Substitutions in a minibinder against a Blastocystis capping enzyme domain

The target is an mRNA capping enzyme adenylation domain-containing protein from Blastocystis, and the sequence used here may be just one domain of it. The site is a largely hydrophobic patch of beta strands, bordered by loops and polar side chains. The binder is a helical protein of 63 residues. Every structure here is a model, and every effect on binding is a judgment drawn from a predicted interface, with nothing measured.

Target sequence: MCSWLPRGERVFFFIENGNGVLIKTENGVNSMRCILPQTFLDAKNHPHNHTLCDGIIVHEKKLNPPILRLLLLDVLYINGMSLKTLPFVQRIHALKKEVLNKIHERKELEKEKTQQAEVKSIGYRECWPIDQLKKIKQSLLPSLTHDNDGISVFDAKAPYVYGDTESRYWKYVGDLD

Starting binder: KRSAISLAIKLMDALFEHVRGTGSKKKRLKKLMNKLRDVLKNGDDDETSKKIIFLIVEIMIIL

Structure prediction before any mutation:
């Protein structure tokens, strides 16, 4: 699998009883940011409870002034159930089905509330098979409206591992050959 | 808060049944669980609620 590597602040997106927050936690250094004040629903229209996603906050430059946008990268838990041992492609399927699709559906209904949020937008870092790598470099990267650090290549079947999986990920910032 | 306490209990039960990883991971989890138990004894103001959330998320990441 390959994708672009967004430049920004790595955060966790945590949902408790439908209420979402952005969390950064390191040894003794904790921060919390407000996100869209919507109720986050799962695929069955129930409020998410103890859902945890991996993401990155980018500066979306399409607007002036730029806004903060969360790009979802991965999912660790859905409704208290750990997905960390599942292959990446299965985690991404679950992320799209249970989290992302429902956010997209509610976006139009809650535009007025969005103006009050610190992080005003939620999206997804799409991923493709490795044979799309050249097209991503030539077409996708120039079209991005936020900063990036090139291309990320990763194992489609890898489990989620915090902190130590980056040896399996390959940052590709040069020529595609 | 009541949802956070329920998740904390569920996480504690999982730790008792299945201690995974090496000494470093195990020590970090025990430290975090002890902090969570101490924080749960406090009142239910906004700062305590935030502390509970940070601890639960950190445990979920490690576990």
């Amino acid at each position: 699998m390959c994708s672009w590597l967004p430049r920004g602040e790595r955060v966790f997106f945590f949902i408790e009883n439908g209420n979402g927050v952005l969390i950064k936690t390191e040894n003794g250094v904790n921060s919390m940011r407000c996100i869209l004040p919507q109720t986050f629903l799962d695929a069955k229209n129930h409020p998410h409870n103890h859902t945890l996603c991996d993401g990155i906050i980018v500066h979306e430059k399409k607007l002036n002034p730029p806004i903060l946008r969360l790009l979802l990268l991965d999912v660790l838990y859905i409704n208290g159930m750990s997905l960390k041992t599942l292959p990446f492609v299965q985690r991404i399927h679950a992320l799209k089905k249970e989290v992302l699709n429902k956010i997209h559906e509610r976006k139009e209904l809650e535009k007025e509330k969005t103006q009050q949020a610190e992080v005003k937008s939620i999206g997804y870092r799409e991923c493709w098979p490795i044979d799309q790598l050249k097209k991503i470099k030539q077409s996708l990267l120039p079209s991005l409206t936020h900063d990036n650090d090139g291309i990320s290549v990763f194992d489609a079947k890898a489990p989620y591992v915090y902190g130590d999986t980056e040896s399996r990920y390959w940052k590709y910032v040069g020529d595609l050959d | 808060k009541r949802s956070a306490i329920s998740l904390a209990i569920k996480l504690m039960d999982a730790l008792f049944e299945h201690v995974r990883g090496t000494g470093s991971k195990k020590k970090r989890l025990k430290k975090l669980m002890n902090k969570l138990r101490d924080v749960l004894k406090n009142g239910d103001d906004d700062e305590t609620s935030k502390k509970i959330i940070f601890l639960i998320v950190e445990i979920m990441i490690i576990l």

The starting binder makes most of its contacts through helix 3. Its K50, I53, F54 and V57 together cover target F14, I23, N30, S31, M32 and L52. Binder M60 rests against target F14, H50, L52 and Y77, and binder I61 against target F12 and Y162. Backbone hydrogen bonds link M60 to target Y77 and K84, and I61 to K84. From helix 1, binder S3 meets target E16 and binder L7 meets target H50. Each mutant is built from and compared with the reference, the best design so far, which at first is this one.

The mutant K10→Q/E58→L/M60→I is flagged as probably binding far more loosely than the reference. It cannot be placed reliably on the target. Binder K10 and E58 only graze target G80 and T25, whereas M60 is central to the interface. A shorter, branched isoleucine may not reach where methionine does, though three simultaneous changes leave the cause open.

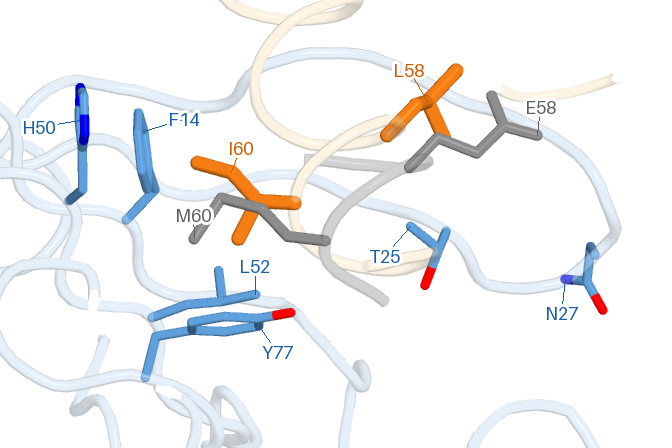
M60→I and E58→L near target F14, T25, H50, L52 and Y77, with old side chains gray, new ones orange and target residues blue. Only one of the repeated predictions is pictured each time, with dashes for its possible hydrogen bonds; the text goes by what most predictions agree on, which may be fewer bonds.

For L7→K/F54→D, predicted affinity is greatly diminished, and no dependable binding mode emerges. Binder L7 lies against target H50, and F54 spreads over target I23, N30, S31 and M32. Two hydrophobic contacts give way to charges at once, which may be more than this reference can absorb.

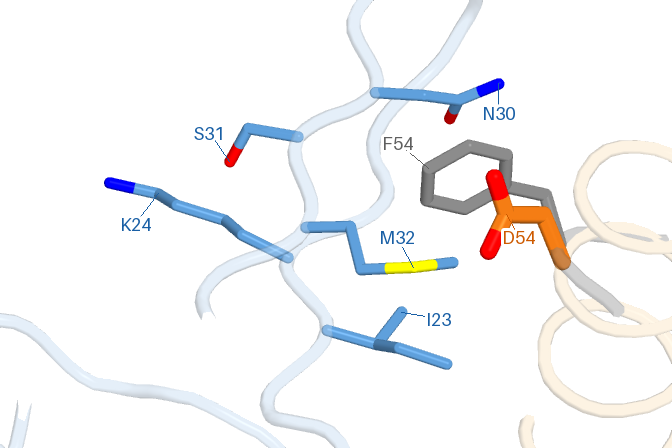
F54→D, overlaid on the earlier pose, beside target I23, N30, S31 and M32.

Introduced into the reference, F54→L/M60→T/L63→D produces a large predicted loss in binding. The modelled complex is too uncertain to yield new contacts. Leucine is smaller than the binder's F54, and threonine is shorter and more polar than M60, so both could leave hydrophobic surface uncovered. Binder L63 merely brushes target Y77 and K84.

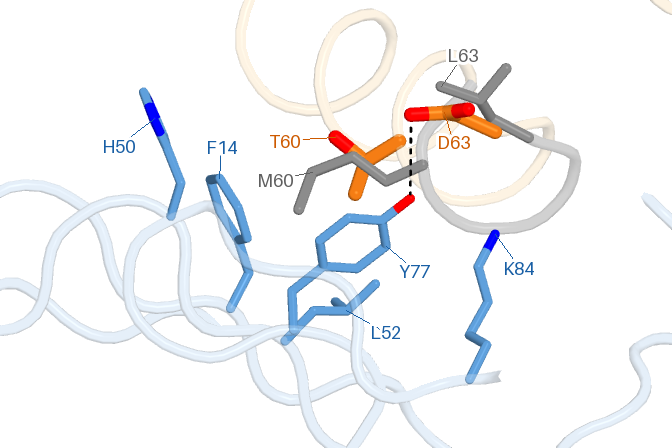
M60→T and L63→D with target F14, H50, L52, Y77 and K84.

S3→Q/I53→N/L63→I is expected to bind much more loosely than the reference, with no trustworthy placement. Binder S3 and L63 sit at the margins, but I53 lies on target F14 and M32. Asparagine there is a plausible culprit, since neither greasy neighbor is a good hydrogen-bond partner for its amide.

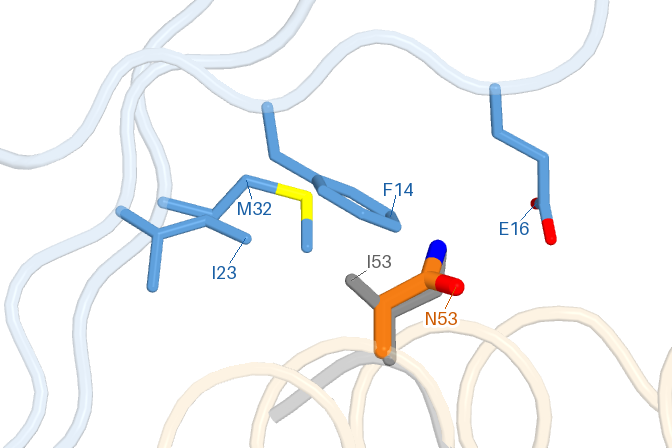
I53→N, overlaid on the earlier pose, among target F14, E16, I23 and M32.

With A4→Q/L63→A, predicted affinity improves over the reference. Binder A4 only skims target E16 and H50, while the longer glutamine reaches target N17. Alanine at 63 keeps leucine's light contact with target Y77 and K84. Elsewhere, binder L11 now meets target H50, L15 meets Y77 and I53 meets I23. The gain may therefore reflect a better seating of both helices, and neither substitution can take sole credit. This mutant becomes the reference.

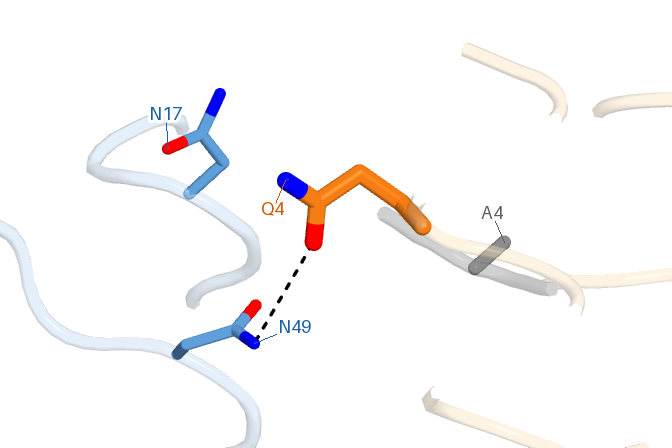
A4→Q near target N17 and N49, with the old binder overlaid on the new pose.

Adding A8→E/K50→G/F54→L produces a predicted loss in binding. Binder A8 has little contact with target H50, and the glutamate leans on it and forms a hydrogen bond, but also brings a negative charge close to target E16. Glycine gives up most of binder K50's contact with target M32 and tends to destabilize helices. Leucine at 54 no longer reaches target S31, and binder I53 loses target I23. These costs appear to outweigh the new bond.

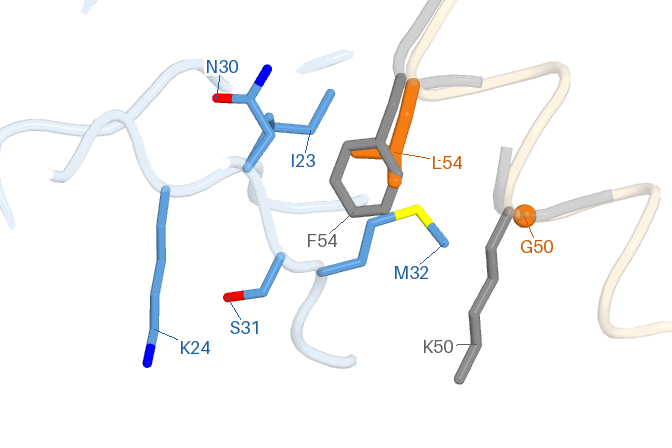
F54→L and K50→G beside target I23, N30, S31 and M32.

A8→S/F54→D/E58→M comes out as probably tighter than the reference. Serine at binder position 8 hydrogen bonds to both target E16 and H50, and its small, neutral hydroxyl suits a spot beside an acid. Aspartate at 54 trades phenylalanine's broad coverage for contact with target N30 alone, including a hydrogen bond. Binder I53 loses target I23, and position 58 has no lasting contact before or after. The new polar bonds may explain the gain, and the earlier loss with F54→D evidently does not rule out aspartate here. All three substitutions pass into the new reference.

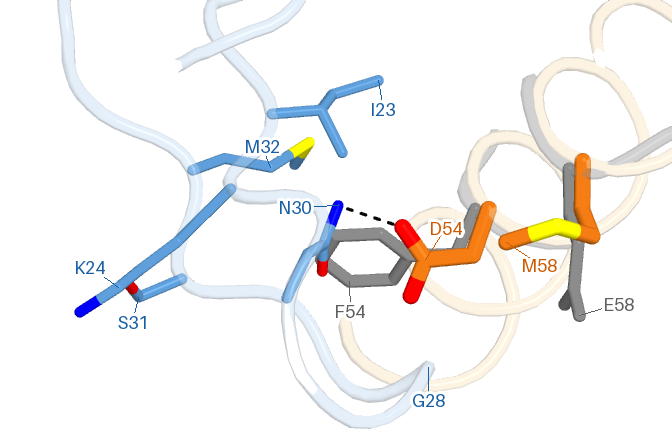
F54→D and E58→M near target I23, K24, N30, S31 and M32.

Affinity for I53→N/I61→L is predicted to fall sharply, and the binder finds no convincing position. Asparagine again replaces a hydrophobic contact with target F14 and M32. The change at binder I61, which touches target F12 and Y162, is chemically milder, but the two effects cannot be separated.

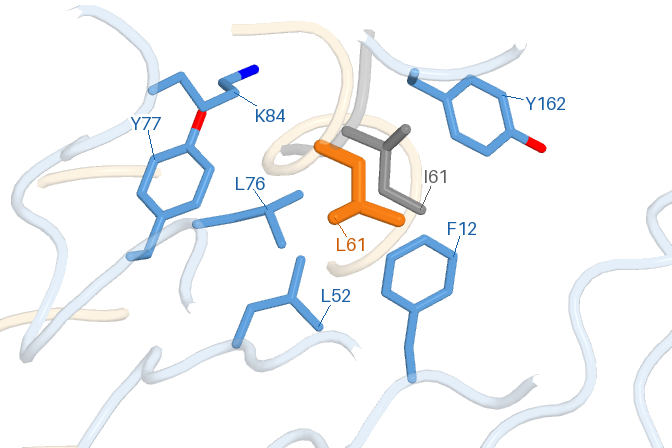
I61→L, overlaid on the earlier pose, among target F12, L52, L76, K84 and Y162.

In the reference, K27→R/I61→L causes a large computed loss in binding, again without a credible complex. Binder K27 is on helix 2 and makes no lasting contact with the target, while leucine preserves the size and hydrophobicity of I61. The contacts do not explain so large a drop.

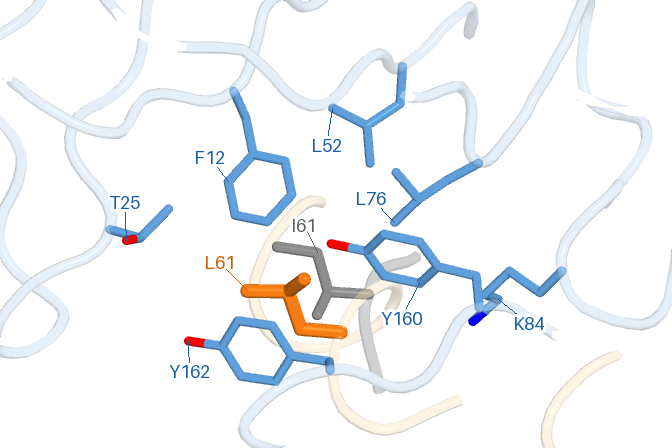
I61→L, overlaid on the earlier pose, with target F12, T25, L52, K84 and Y162.

L15→I/I53→M/A63→E is flagged as probably far looser than the reference, and its placement is unresolved. Binder L15 rests on target Y77, and I53 on target F14 and M32. Both replacements stay hydrophobic but change shape, which could spoil the fit. The glutamate also adds a charge near target Y77 and K84, where alanine makes only light contact.

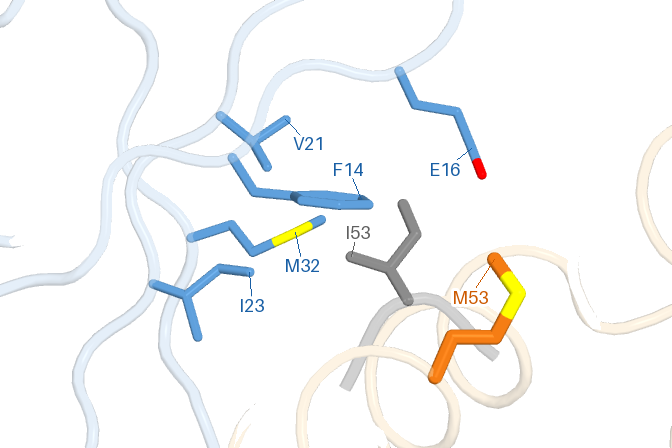
I53→M, overlaid on the earlier pose, beside target F14, V21, I23 and M32.

For L11→E/I53→V/M60→R, computed affinity drops steeply and no reliable arrangement is found. Binder L11 covers target H50 and G80, and valine shortens the side chain facing target F14 and M32. Arginine at 60 would put a charge against target F14 and L52, near the like charge of K84. Any of these could contribute.

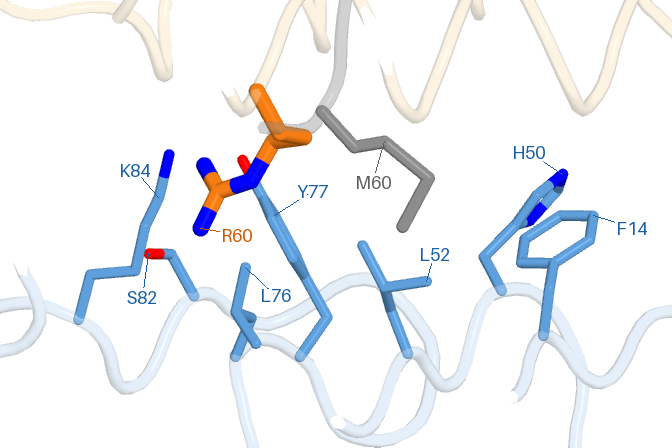
M60→R, overlaid on the earlier pose, among target F14, H50, L52, Y77 and K84.

Introducing Q4→M/S8→D/I56→Y brings a large predicted loss in binding, and the binder shifts on the target. In the reference, binder Q4 hydrogen bonds to target E16 and N49, and S8 to E16 and H50. Methionine only grazes E16, and aspartate holds no lasting contact. Tyrosine keeps binder I56's contact with target F14 and adds packing and a hydrogen bond to H50. However, binder L11 loses target G80 and K50 loses M32. The tyrosine's new contacts seem a poor exchange for the polar network of helix 1.

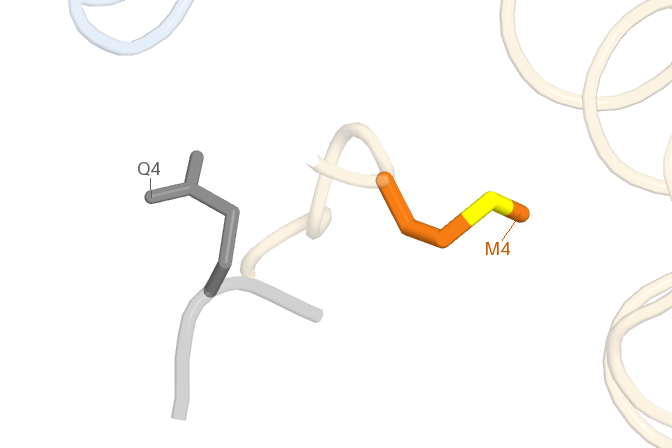
Q4→M, with the old binder overlaid on the new pose and no target residue close enough to be drawn.

D54→F/V57→Y/M60→I is expected to be much looser than the reference, and cannot be docked with confidence. Restoring phenylalanine removes the side chain that bonds to target N30, and isoleucine again displaces binder M60. Binder V57 nestles among target F14, I23 and L52, where a tyrosine ring may simply be too large.

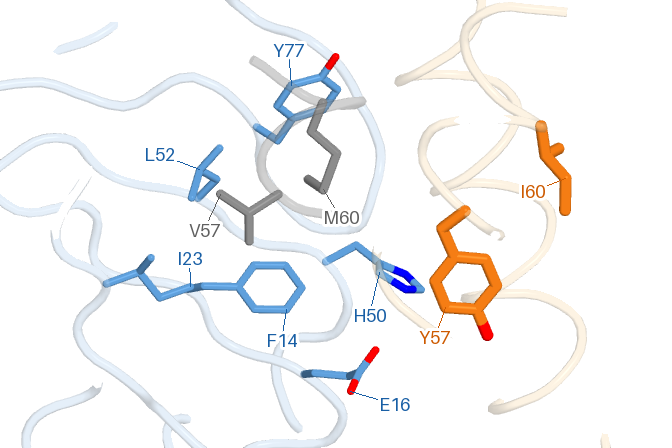
M60→I and V57→Y, overlaid on the earlier pose, with target F14, I23, H50, L52 and Y77.

With K50→M/I61→L, predicted affinity is diminished. Methionine keeps binder K50's contact with target M32. Leucine retains the contacts with target F12 and Y162 and the backbone bond to K84, and also reaches target L52. The losses lie elsewhere: binder Q4 no longer bonds to target N49, I53 leaves M32, and the bond from D54 to N30 gives way to one involving the backbone. These small rearrangements may account for the decline.

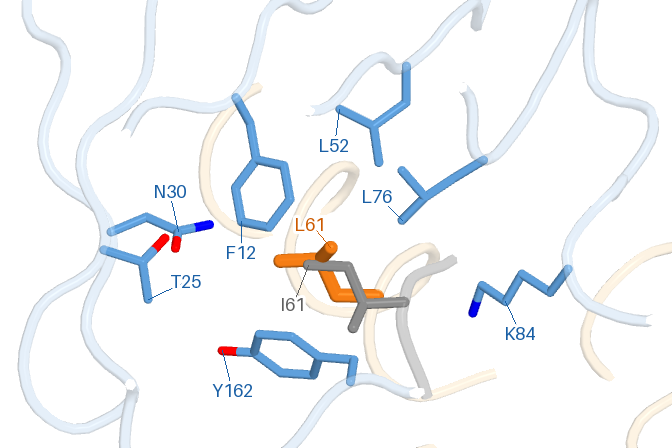
I61→L among target F12, T25, L52, L76, K84 and Y162.

Placed in the reference, Q4→E/I56→P/A63→K produces a severe predicted loss in binding, leaving the complex ill defined. Glutamate puts an acid where binder Q4 bonds to the acidic target E16. Proline replaces a contact with target F14 and is likely to distort helix 3. Lysine at 63 adds a positive charge near target K84.

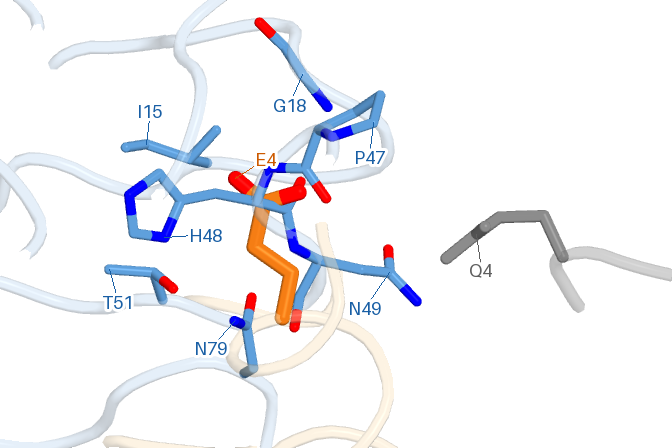
Q4→E, overlaid on the earlier pose, near target I15, G18, H48 and N49.

L7→M/L11→Y/I56→M is probably indistinguishable from the reference in binding. Methionine at 7 loses leucine's faint contact with target N49 and H50. Tyrosine at 11 still covers target H50 and G80 and adds a hydrogen bond to the G80 backbone, while methionine at 56 stays on target F14. These binder positions appear to have some latitude, but the extra bond brings no net gain and the reference is kept.

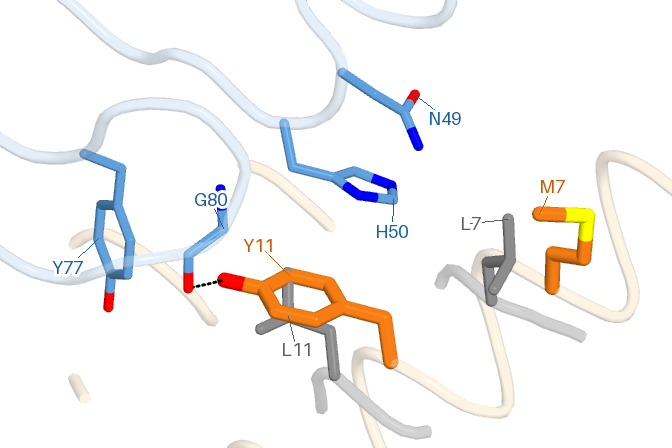
L11→Y and L7→M beside target N49, H50, Y77 and G80.

For I52→V/I61→L, affinity is predicted to be greatly reduced, with no settled binding mode. Binder I52 has no lasting contact with the target, and leucine at 61 has already been modelled fitting against target F12 and Y162. An effect on the binder's own fold is conceivable, but the contacts offer no explanation.

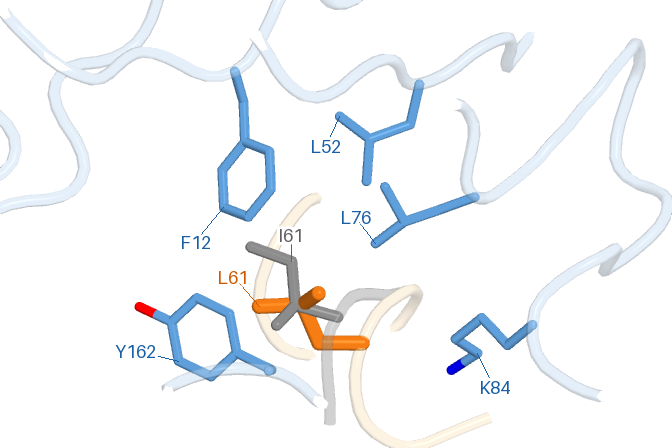
I61→L with target F12, L52, L76, K84 and Y162.

Introduced together, I53→E/I56→V/M60→E produce a large computed loss in binding, and the binder's position becomes uncertain. All three original side chains touch target F14. Valine reduces that coverage, and the two glutamates would have to shed water to lie on a largely hydrophobic surface.

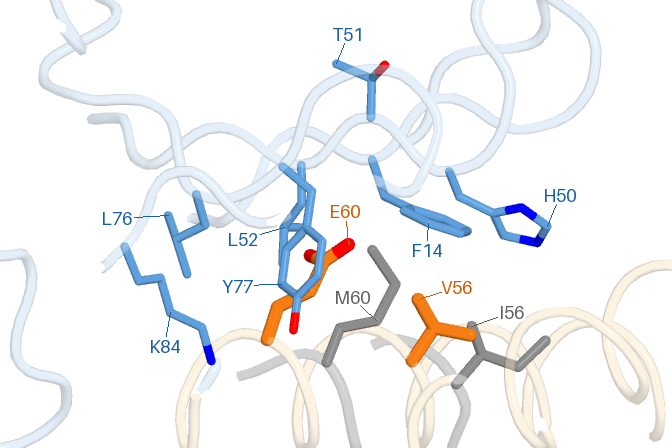
M60→E and I56→V, overlaid on the earlier pose, among target F14, H50, L52, Y77 and K84.

L7→K/S49→N/I61→L is flagged as probably tighter than the reference. Lysine at 7 skims target N49 and H50 just as leucine does, and binder position 49 has no lasting target contact in either form. Leucine at 61 keeps target F12, Y162 and the backbone bond to K84, and adds target L52. Yet it makes the same contacts in K50→M/I61→L, and every earlier mutant carrying it fares worse than its reference. The contacts alone therefore do not explain the gain, which belongs to the combination. This mutant becomes the reference.

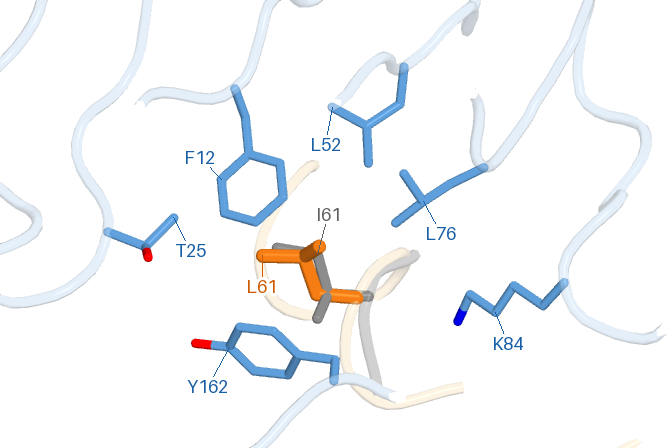
I61→L beside target F12, T25, L52, L76, K84 and Y162.

That last mutant is the best design overall. It carries A4→Q/L7→K/A8→S/S49→N/F54→D/E58→M/I61→L/L63→A, has a confidently modelled interface, and is predicted to bind far better than the starting binder.

Final binder: KRSQISKSIKLMDALFEHVRGTGSKKKRLKKLMNKLRDVLKNGDDDETNKKIIDLIVMIMLIA

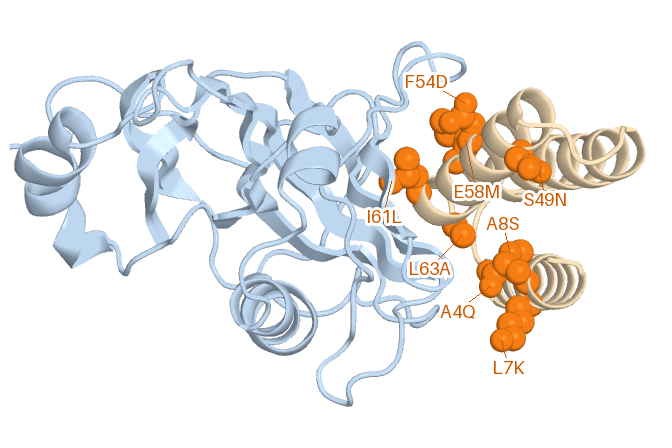
The whole final complex, with the target pale blue, the binder pale orange and side chains that differ from the start as orange spheres.

The predictions favor a binder that covers the target's strands with well-fitted hydrophobic side chains from helix 3. Binder I53 lies on target F14 and M32, I56 on F14, and the small V57 among F14, I23 and L52. Binder M60 spans target F14, H50, L52 and Y77, while L61 meets F12, L52 and Y162, and both make backbone hydrogen bonds to K84. Every mutant that alters 53, 57 or 60 is predicted to be far worse, although always with other substitutions present. Position 56 accepts methionine, and leucine at 61 is favored in only one combination.

At the rim, the predictions favor neutral hydrogen-bonding side chains on helix 1. In the final model, binder Q4 bonds to target E16 and N49, and S8 to H50. Binder L11 covers target H50 and G80, where tyrosine also fits, L15 rests on Y77, and K50 lies along M32. Position 54 need not be aromatic, and its aspartate is not among the final design's main contacts. The predictions argue against polar or charged residues on the hydrophobic center, a bulky ring at 57, acids at 4 or 8 near target E16, and glycine or proline within the binding stretch of helix 3.